# Side-chain swaps in a nanobody against the Sui m 13 allergen

Target, the Sui m 13 allergen or possibly one domain of it: MAQFEGKYKHDRDENFEAFLEKIGTNFVMRKMASKAKPSIEVKIEGDTWTVQVVAAVKTVTMKFKLGEETEIDTQDGKIKVIFGLEGNKLTQRPADTQNSKAVLVEREFTGEGINQKMTHLSSGAVGMRCFVRA

Starting nanobody: QVQLQESGGGVVGPGGSLRLACAFSGRTSGIDIMAWFRQTPGEERDFVAAITRNGKLTSYGDFVEGRFTITRDNAKNTVNLQMNFLKPEDTADYYCAAGEMWGWSAKLNYWGQGTQVTVSS

This is the structural model for those sequences.
Amino acid sequence: MAQFEGKYKHDRDENFEAFLEKIGTNFVMRKMASKAKPSIEVKIEGDTWTVQVVAAVKTVTMKFKLGEETEIDTQDGKIKVIFGLEGNKLTQRPADTQNSKAVLVEREFTGEGINQKMTHLSSGAVGMRCFVRA
Amino acid sequence: QVQLQESGGGVVGPGGSLRLACAFSGRTSGIDIMAWFRQTPGEERDFVAAITRNGKLTSYGDFVEGRFTITRDNAKNTVNLQMNFLKPEDTADYYCAAGEMWGWSAKLNYWGQGTQVTVSS
Repeated sequence: MAQFEGKYKHDRDENFEAFLEKIGTNFVMRKMASKAKPSIEVKIEGDTWTVQVVAAVKTVTMKFKLGEETEIDTQDGKIKVIFGLEGNKLTQRPADTQNSKAVLVEREFTGEGINQKMTHLSSGAVGMRCFVRA
Repeated sequence: QVQLQESGGGVVGPGGSLRLACAFSGRTSGIDIMAWFRQTPGEERDFVAAITRNGKLTSYGDFVEGRFTITRDNAKNTVNLQMNFLKPEDTADYYCAAGEMWGWSAKLNYWGQGTQVTVSS
């Protein structure tokens, strides 16, 4: 899918540091994260997606099929999420919505880039990270 | 398992400069982030500066206002804090800290014993 595949570089944030504060990210890490400019690479082979987030410290690779429960790595170990596709929006839903740290991630592919919206489900706090095609 | 030793503190007049160093030893393979904090008596520790293992990301407390620079010296296994244009309010004990990053979370598990900086007015 040419609409989704490609390489994207960080462009801007909206409310990202405040969002991190609401989910309990400590001050030092909030300052470090707000200065990071990661990239995202998306590849689709058949029904399998590979989304690679390349950050200055670590690279996170998510490999998944839509609708299928998938384990991804987080700060406290592996968590289960379900990826879905709603038009041009790739959703990443936590399987355990009762977890106080549960975050919904919505990646809207605009043709020009990705608008990544992150919602902390328990508090309703929202942050944005936006990327442009590289 | 990780030992941190600060040095370079001292007494300086307003507007002066000091260079703090933090030497790391022991099992450093799991250390992703190194930081400087400061503390005055009766107050909580204030964040001064942080740097990632690879040196690509740095961050500073708001009060720094471009006056301090954190750097790594891989050859000497140290992290340095260059402090310029010092003010009396910079008087504090300065602590080096280190820890692991996991995602956007870090635990600063290792702390030095501190080095005193005094800026006399």

The site joins target helices bearing F27, V28, M29, K31, M32 and K35 to loops carrying A56, V57, T74 and Q75. The nanobody meets it with all three CDR loops and framework residues F37 and F47. Numbering is sequential along each chain and follows no antibody scheme.

All structures here are computed, so every effect on binding is a prediction, not a measurement. Each candidate makes one or more swaps in the running best, which at first is the starting nanobody.

## I33R and T52A

I33 in CDR1 rests on target M32, and T52 in CDR2 on target V57. Following I33R and T52A, the nanobody is predicted to bind far more weakly. No reliable pose emerges, and the swaps are dropped. A charge may be costly on this nonpolar patch, though the smaller alanine could also contribute.

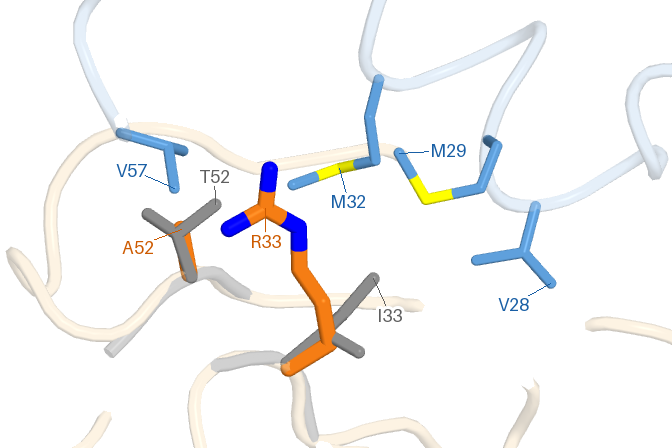
I33R and T52A are laid onto the earlier pose, with old side chains gray, new ones orange and target V28, M29, M32 and V57 blue. The close-ups each come from a single predicted structure, whose polar contacts are dashed; the discussion ignores those that don't recur across predictions.

## L57G

L57 in CDR2 touches target M32, K35, A36 and A56. L57G: a worse binder, by prediction. The candidate cannot be placed with confidence and is set aside. Glycine probably leaves a gap where leucine covers nonpolar surface, and may also loosen the loop.

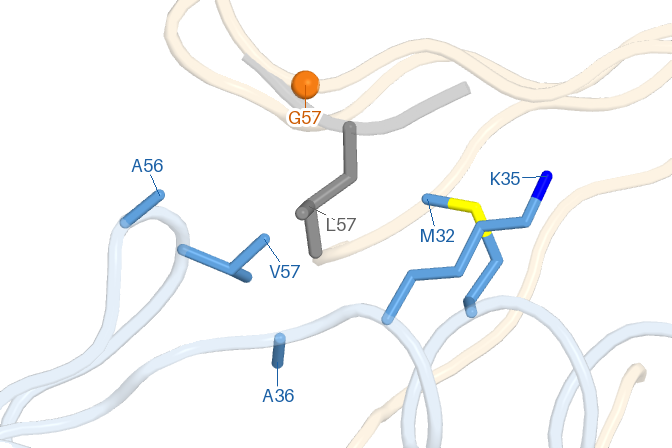
L57G is shown with target M32, K35, A36, A56 and V57.

## W104F, A106L and L108F

In CDR3, W104 touches target A33, while A106 lies against target M29 and makes a backbone hydrogen bond to target N26. L108 has no lasting contact. Against the target, the form with W104F, A106L and L108F is predicted to perform better than the running best, and replaces it.

F104 now meets target V60, D73, T74 and Q75, while L106 and F108 both cover target V28. Binder T52, N54 and S105 lose contacts. Added hydrophobic burial plausibly outweighs those losses, but no single swap can take the credit.

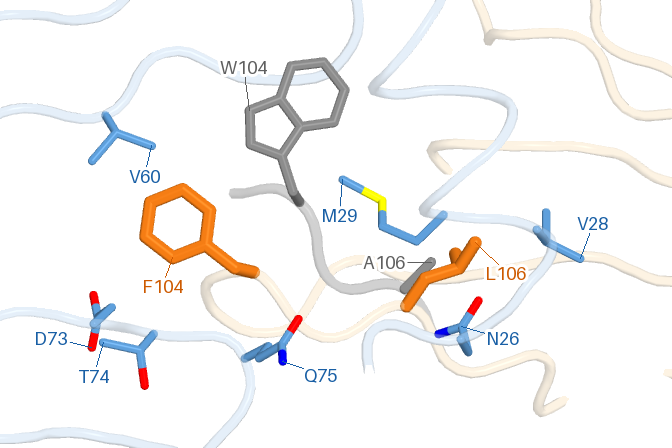
W104F and A106L appear with the old binder laid onto the new pose, near target V28, V60, D73, T74 and Q75.

## T58W and M101A

T58 in CDR2 grazes target M32 and K35, and M101 in CDR3 rests on target M29 and V57. Following T58W and M101A, modelled binding is much weaker. The pose is uncertain, and the pair is discarded. Crowding by tryptophan, loss of methionine packing, or both could be responsible.

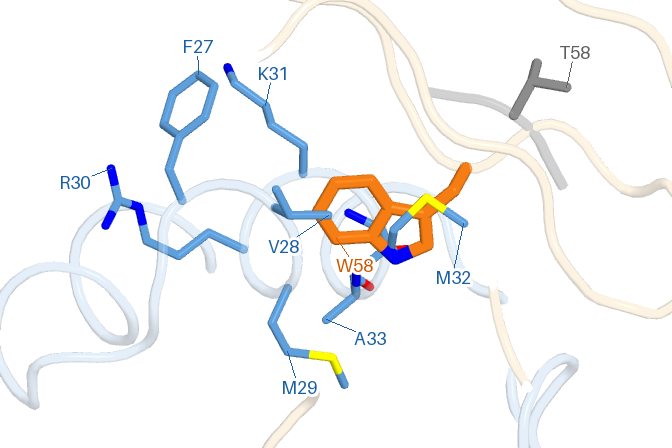
T58W is laid onto the earlier pose beside target residues F27 through A33.

## L57Y

Tyrosine replaces the CDR2 leucine lying among target M32, K35, A36 and A56. L57Y: a far worse predicted binder. It has no dependable pose, so leucine stays. Since glycine also fares poorly, this position seems to suit a nonpolar side chain of intermediate size.

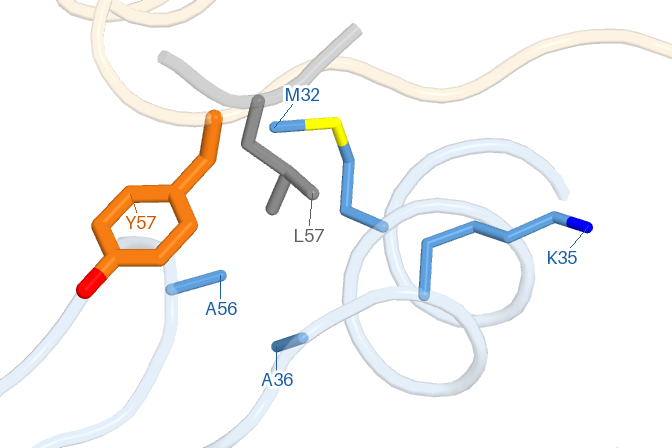
L57Y is shown with target M32, K35, A36 and A56.

## S105N

S105 in CDR3 only brushes target Q75. The S105N form is expected to perform on a par with the running best. Asparagine lies against target Q75 and hydrogen-bonds to its backbone, and binder T52 regains target V57. The new bond may merely repay the cost of shedding water. Serine is retained.

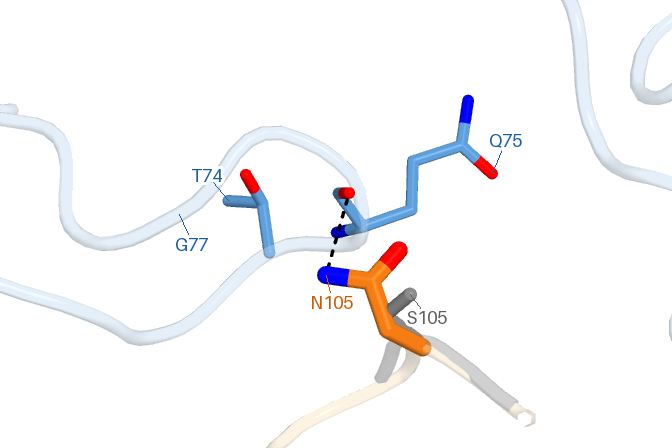
S105N is shown with target T74, Q75 and G77.

## M101A and W102Y

In CDR3, M101 touches target M29 and V57, while W102 now lacks a steady partner. Following M101A and W102Y, the nanobody is predicted to bind more strongly, and both swaps carry forward.

A101 makes a backbone hydrogen bond to target K58, and Y102 lies on target T74 and Q75. Binder I33 and T52 gain target V57, and F104 trades target T74 for F16, although binder F47 and D62 lose target K31. Smaller side chains may let the loop seat more closely. Alanine is acceptable at 101 in this setting, which casts suspicion on T58W in the earlier pair.

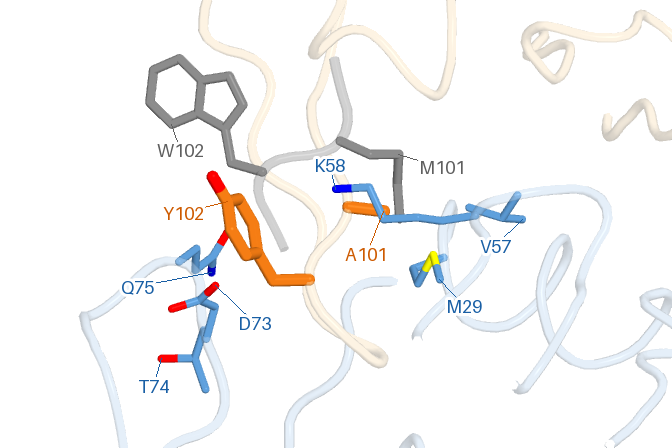
M101A and W102Y are shown with target M29, V57, K58, T74 and Q75.

## N54G, Y102F and L106P

N54 in CDR2 skims target A56. In CDR3, Y102 rests on target T74 and Q75, and L106 covers target V28 and M29 while its backbone hydrogen-bonds to target N26. N54G, Y102F and L106P: a much worse binder in the model.

No trustworthy pose results, and none of the swaps is kept. Proline lacks an amide hydrogen and might break that backbone bond, but its effect cannot be separated from the others.

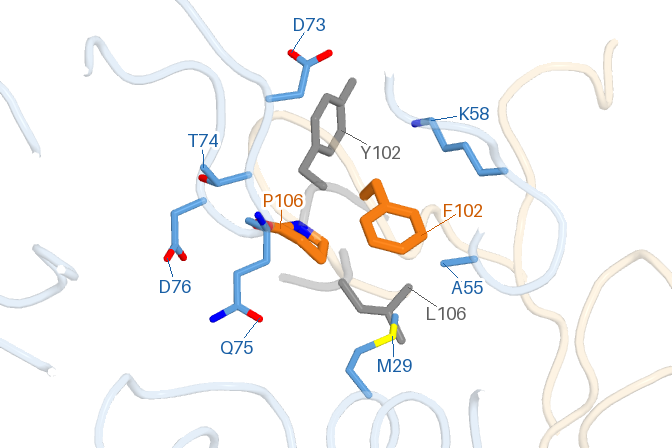
Y102F and L106P are shown with target M29, K58, T74 and Q75.

## A50M, T52M and E100S

In CDR2, A50 lightly touches target V28 and M32, and T52 sits against target M32, A56 and V57. E100 in CDR3 has no stable contact. Against the target, the form with A50M, T52M and E100S is predicted to perform far worse than the running best. Its placement is unresolved, and it is dropped. Two long methionines may overfill a closely fitting part of the interface.

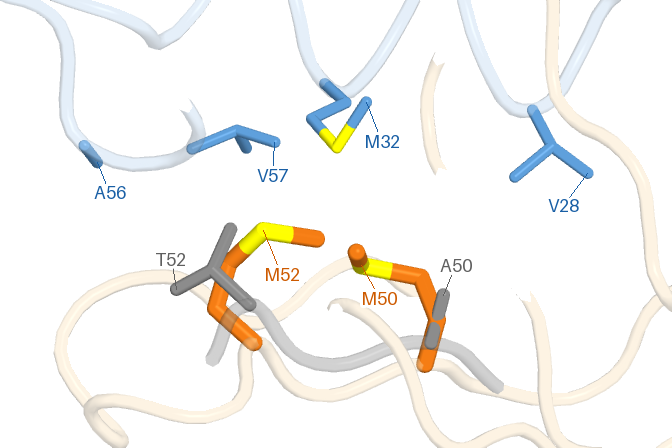
A50M and T52M are shown with target V28, M32, A56 and V57.

## A101E and S105H

In CDR3, the A101 backbone hydrogen-bonds to target K58, and S105 touches target Q75. Following A101E and S105H, predicted binding is far weaker, and neither swap is kept.

Both contacts survive, and E101 adds target M29. Binder D32 gains target V57 as I33 loses it, and binder L57 loses target A56. These modest shifts do not explain so large a drop, although a carboxylate beside methionine may be unfavorable.

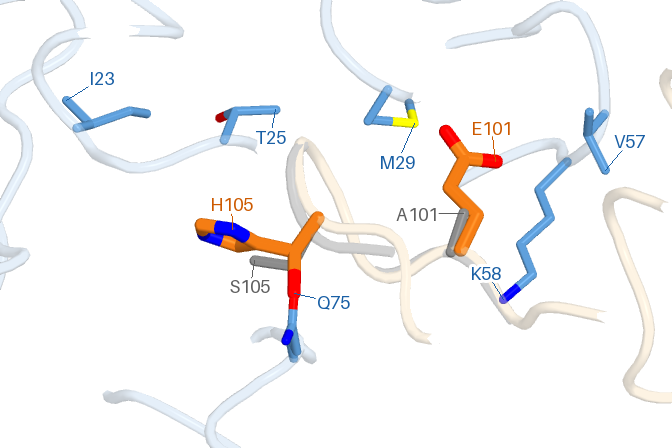
A101E and S105H are shown with target M29, V57, K58 and Q75.

## N54Q, Y102P and L106I

Binder N54 grazes target A56, Y102 lies on target T74 and Q75, and L106 engages target N26, V28 and M29. N54Q, Y102P and L106I: a worse predicted binder, so the running best stands.

Q54 finds no steady partner, P102 only brushes target K58, and I106 keeps the packing without the hydrogen bond. Contacts form around target K31, but binder D32 loses a salt bridge to target K58, and I33 and T52 release target V57. The combined losses probably outweigh the gains.

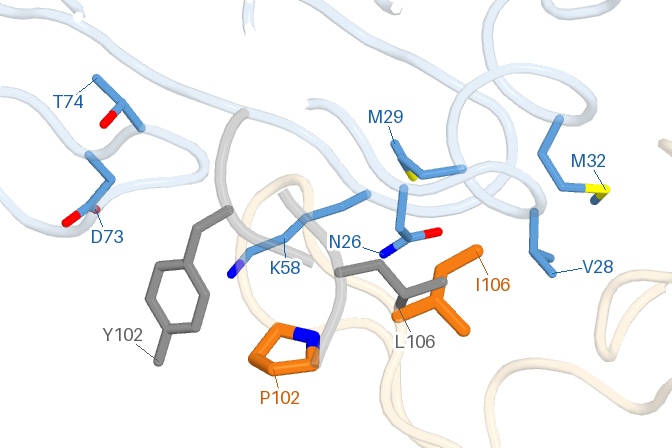
Y102P and L106I are shown with target N26, V28, M29, K58 and T74.

## T58A

T58 in CDR2 now makes a backbone hydrogen bond to target K35. The T58A form performs about as well as the running best in the model. The bond persists, presumably because it needs no particular side chain. Binder I33 loses target M32, and F104 loses a backbone bond to target T25, at no evident cost. Threonine stays.

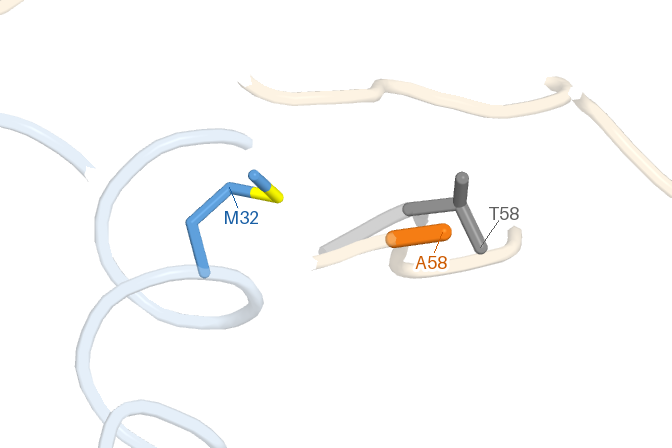
T58A is shown with target M32.

## G103P

G103 in CDR3 scarcely reaches target M29. Following G103P, the nanobody is expected to bind more strongly, and becomes the running best.

Proline itself only skims target I72 and D73. Its neighbor Y102 gains target D73, F104 exchanges target F16 and A33 for F19, and binder D62 recovers a salt bridge to target K31. Proline restricts the backbone, so it may help by holding the flanking rings in a useful arrangement.

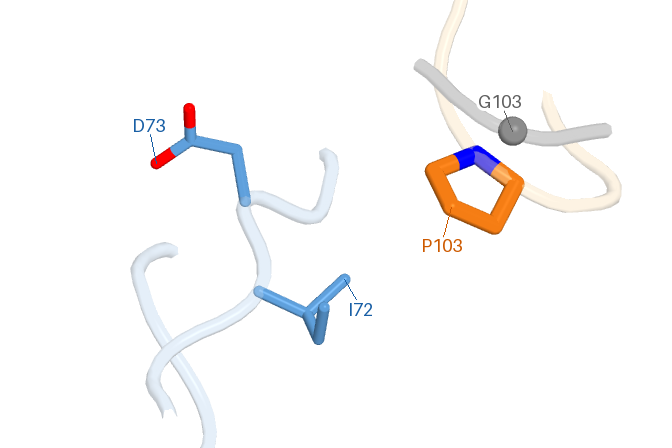
G103P is shown with target I72 and D73.

## A50K

A50 in CDR2 sits against target M32. A50K: a far worse binder, as computed. No convincing pose is found, and alanine remains. Lysine probably brings too much length, as well as a charge, into a tight nonpolar space. A size limit would also fit the earlier candidate containing A50M.

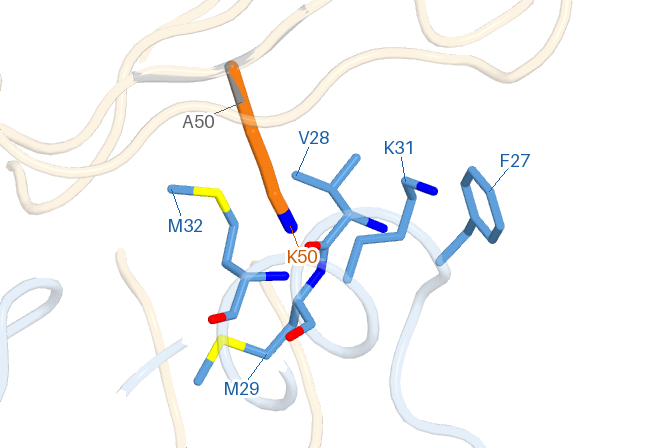
A50K is laid onto the earlier pose near target F27, V28, M29, K31 and M32.

## S59H

S59 in CDR2 touches target M32. Against the target, the S59H form is predicted to outperform the running best, and is carried forward.

Histidine lies against target K31 and K35 and hydrogen-bonds to the latter. Its ring can both cover a lysine's carbon chain and accept a hydrogen bond. This apparently offsets the contacts lost by binder F37, D62 and L106 with target V28, K31 and N26, respectively.

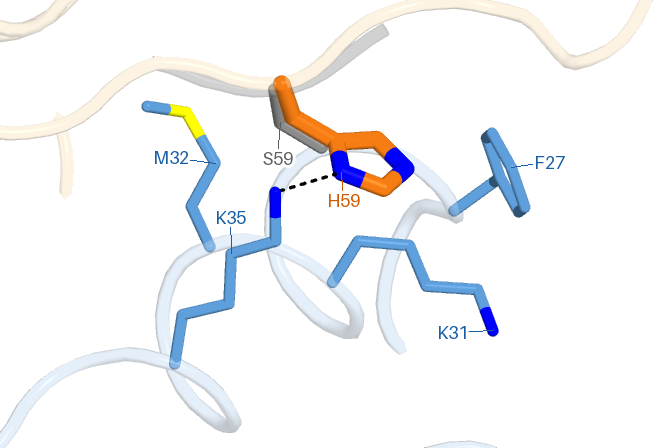
S59H is shown with target F27, K31, M32 and K35.

## F104R

F104 in CDR3 now nestles among target F19, L20, I23, V103 and M118, with a backbone hydrogen bond to target T25. Following F104R, the nanobody is predicted to bind far more weakly, so phenylalanine stays.

Arginine touches target I23, T25 and Q75, forms a salt bridge with target D76 and hydrogen-bonds to the backbone of target K101. Binder N54 and Y102 gain contacts, while S105 loses target Q75. The new polar bonds probably cannot compensate for leaving a hydrophobic pocket largely empty.

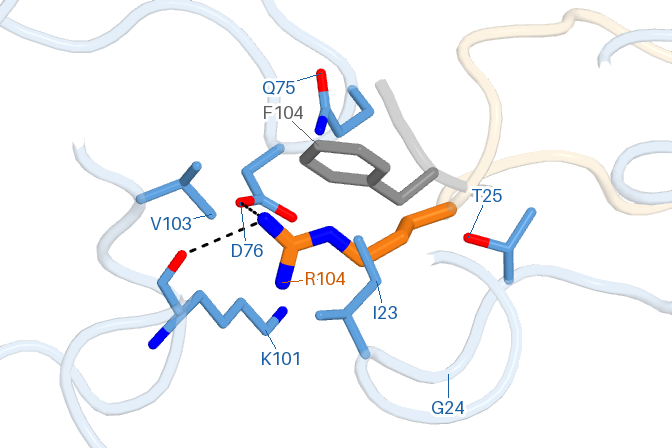
F104R appears with the old binder laid onto the new pose, near target I23, T25, Q75, D76, K101 and V103.

## S59H, M101A, W102Y, G103P, W104F, A106L and L108F together

The best design overall carries these seven swaps. Its interface is modelled with confidence, and it is predicted to bind far better than the starting nanobody.

Final sequence: QVQLQESGGGVVGPGGSLRLACAFSGRTSGIDIMAWFRQTPGEERDFVAAITRNGKLTHYGDFVEGRFTITRDNAKNTVNLQMNFLKPEDTADYYCAAGEAYPFSLKFNYWGQGTQVTVSS

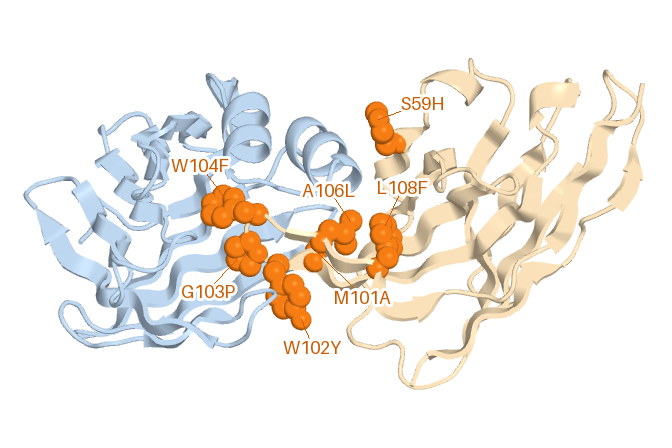
The final complex shows the target in pale blue and the binder in pale orange, with side chains that differ from the start as orange spheres.

In CDR3, the predictions favor phenylalanine at 104 for the target's hydrophobic pocket, next to proline at 103. They also favor alanine at 101 paired with tyrosine at 102, which covers target D73 to Q75, and nonpolar side chains at 106 and 108 over target V28. Support for those four positions comes only from grouped swaps.

Around target M32 and V57, the favored binder surface is compact: I33, a small A50, T52 and a medium-sized, nonpolar L57. Framework F47 covers target F27 and V28. Polar links complete the interface, from binder H59 and the T58 backbone to target K35, from D32 and the A101 backbone to target K58, and from S105 to target Q75.

The predictions argue against lysine at 50, arginine at 104, and glycine or tyrosine at 57. Less directly, they caution against charge at 33 or 101, bulk at 52 or 58, and proline at 102 or 106. Overall, they favor keeping nonpolar surfaces closely fitted and adding polar bonds only where that fit survives.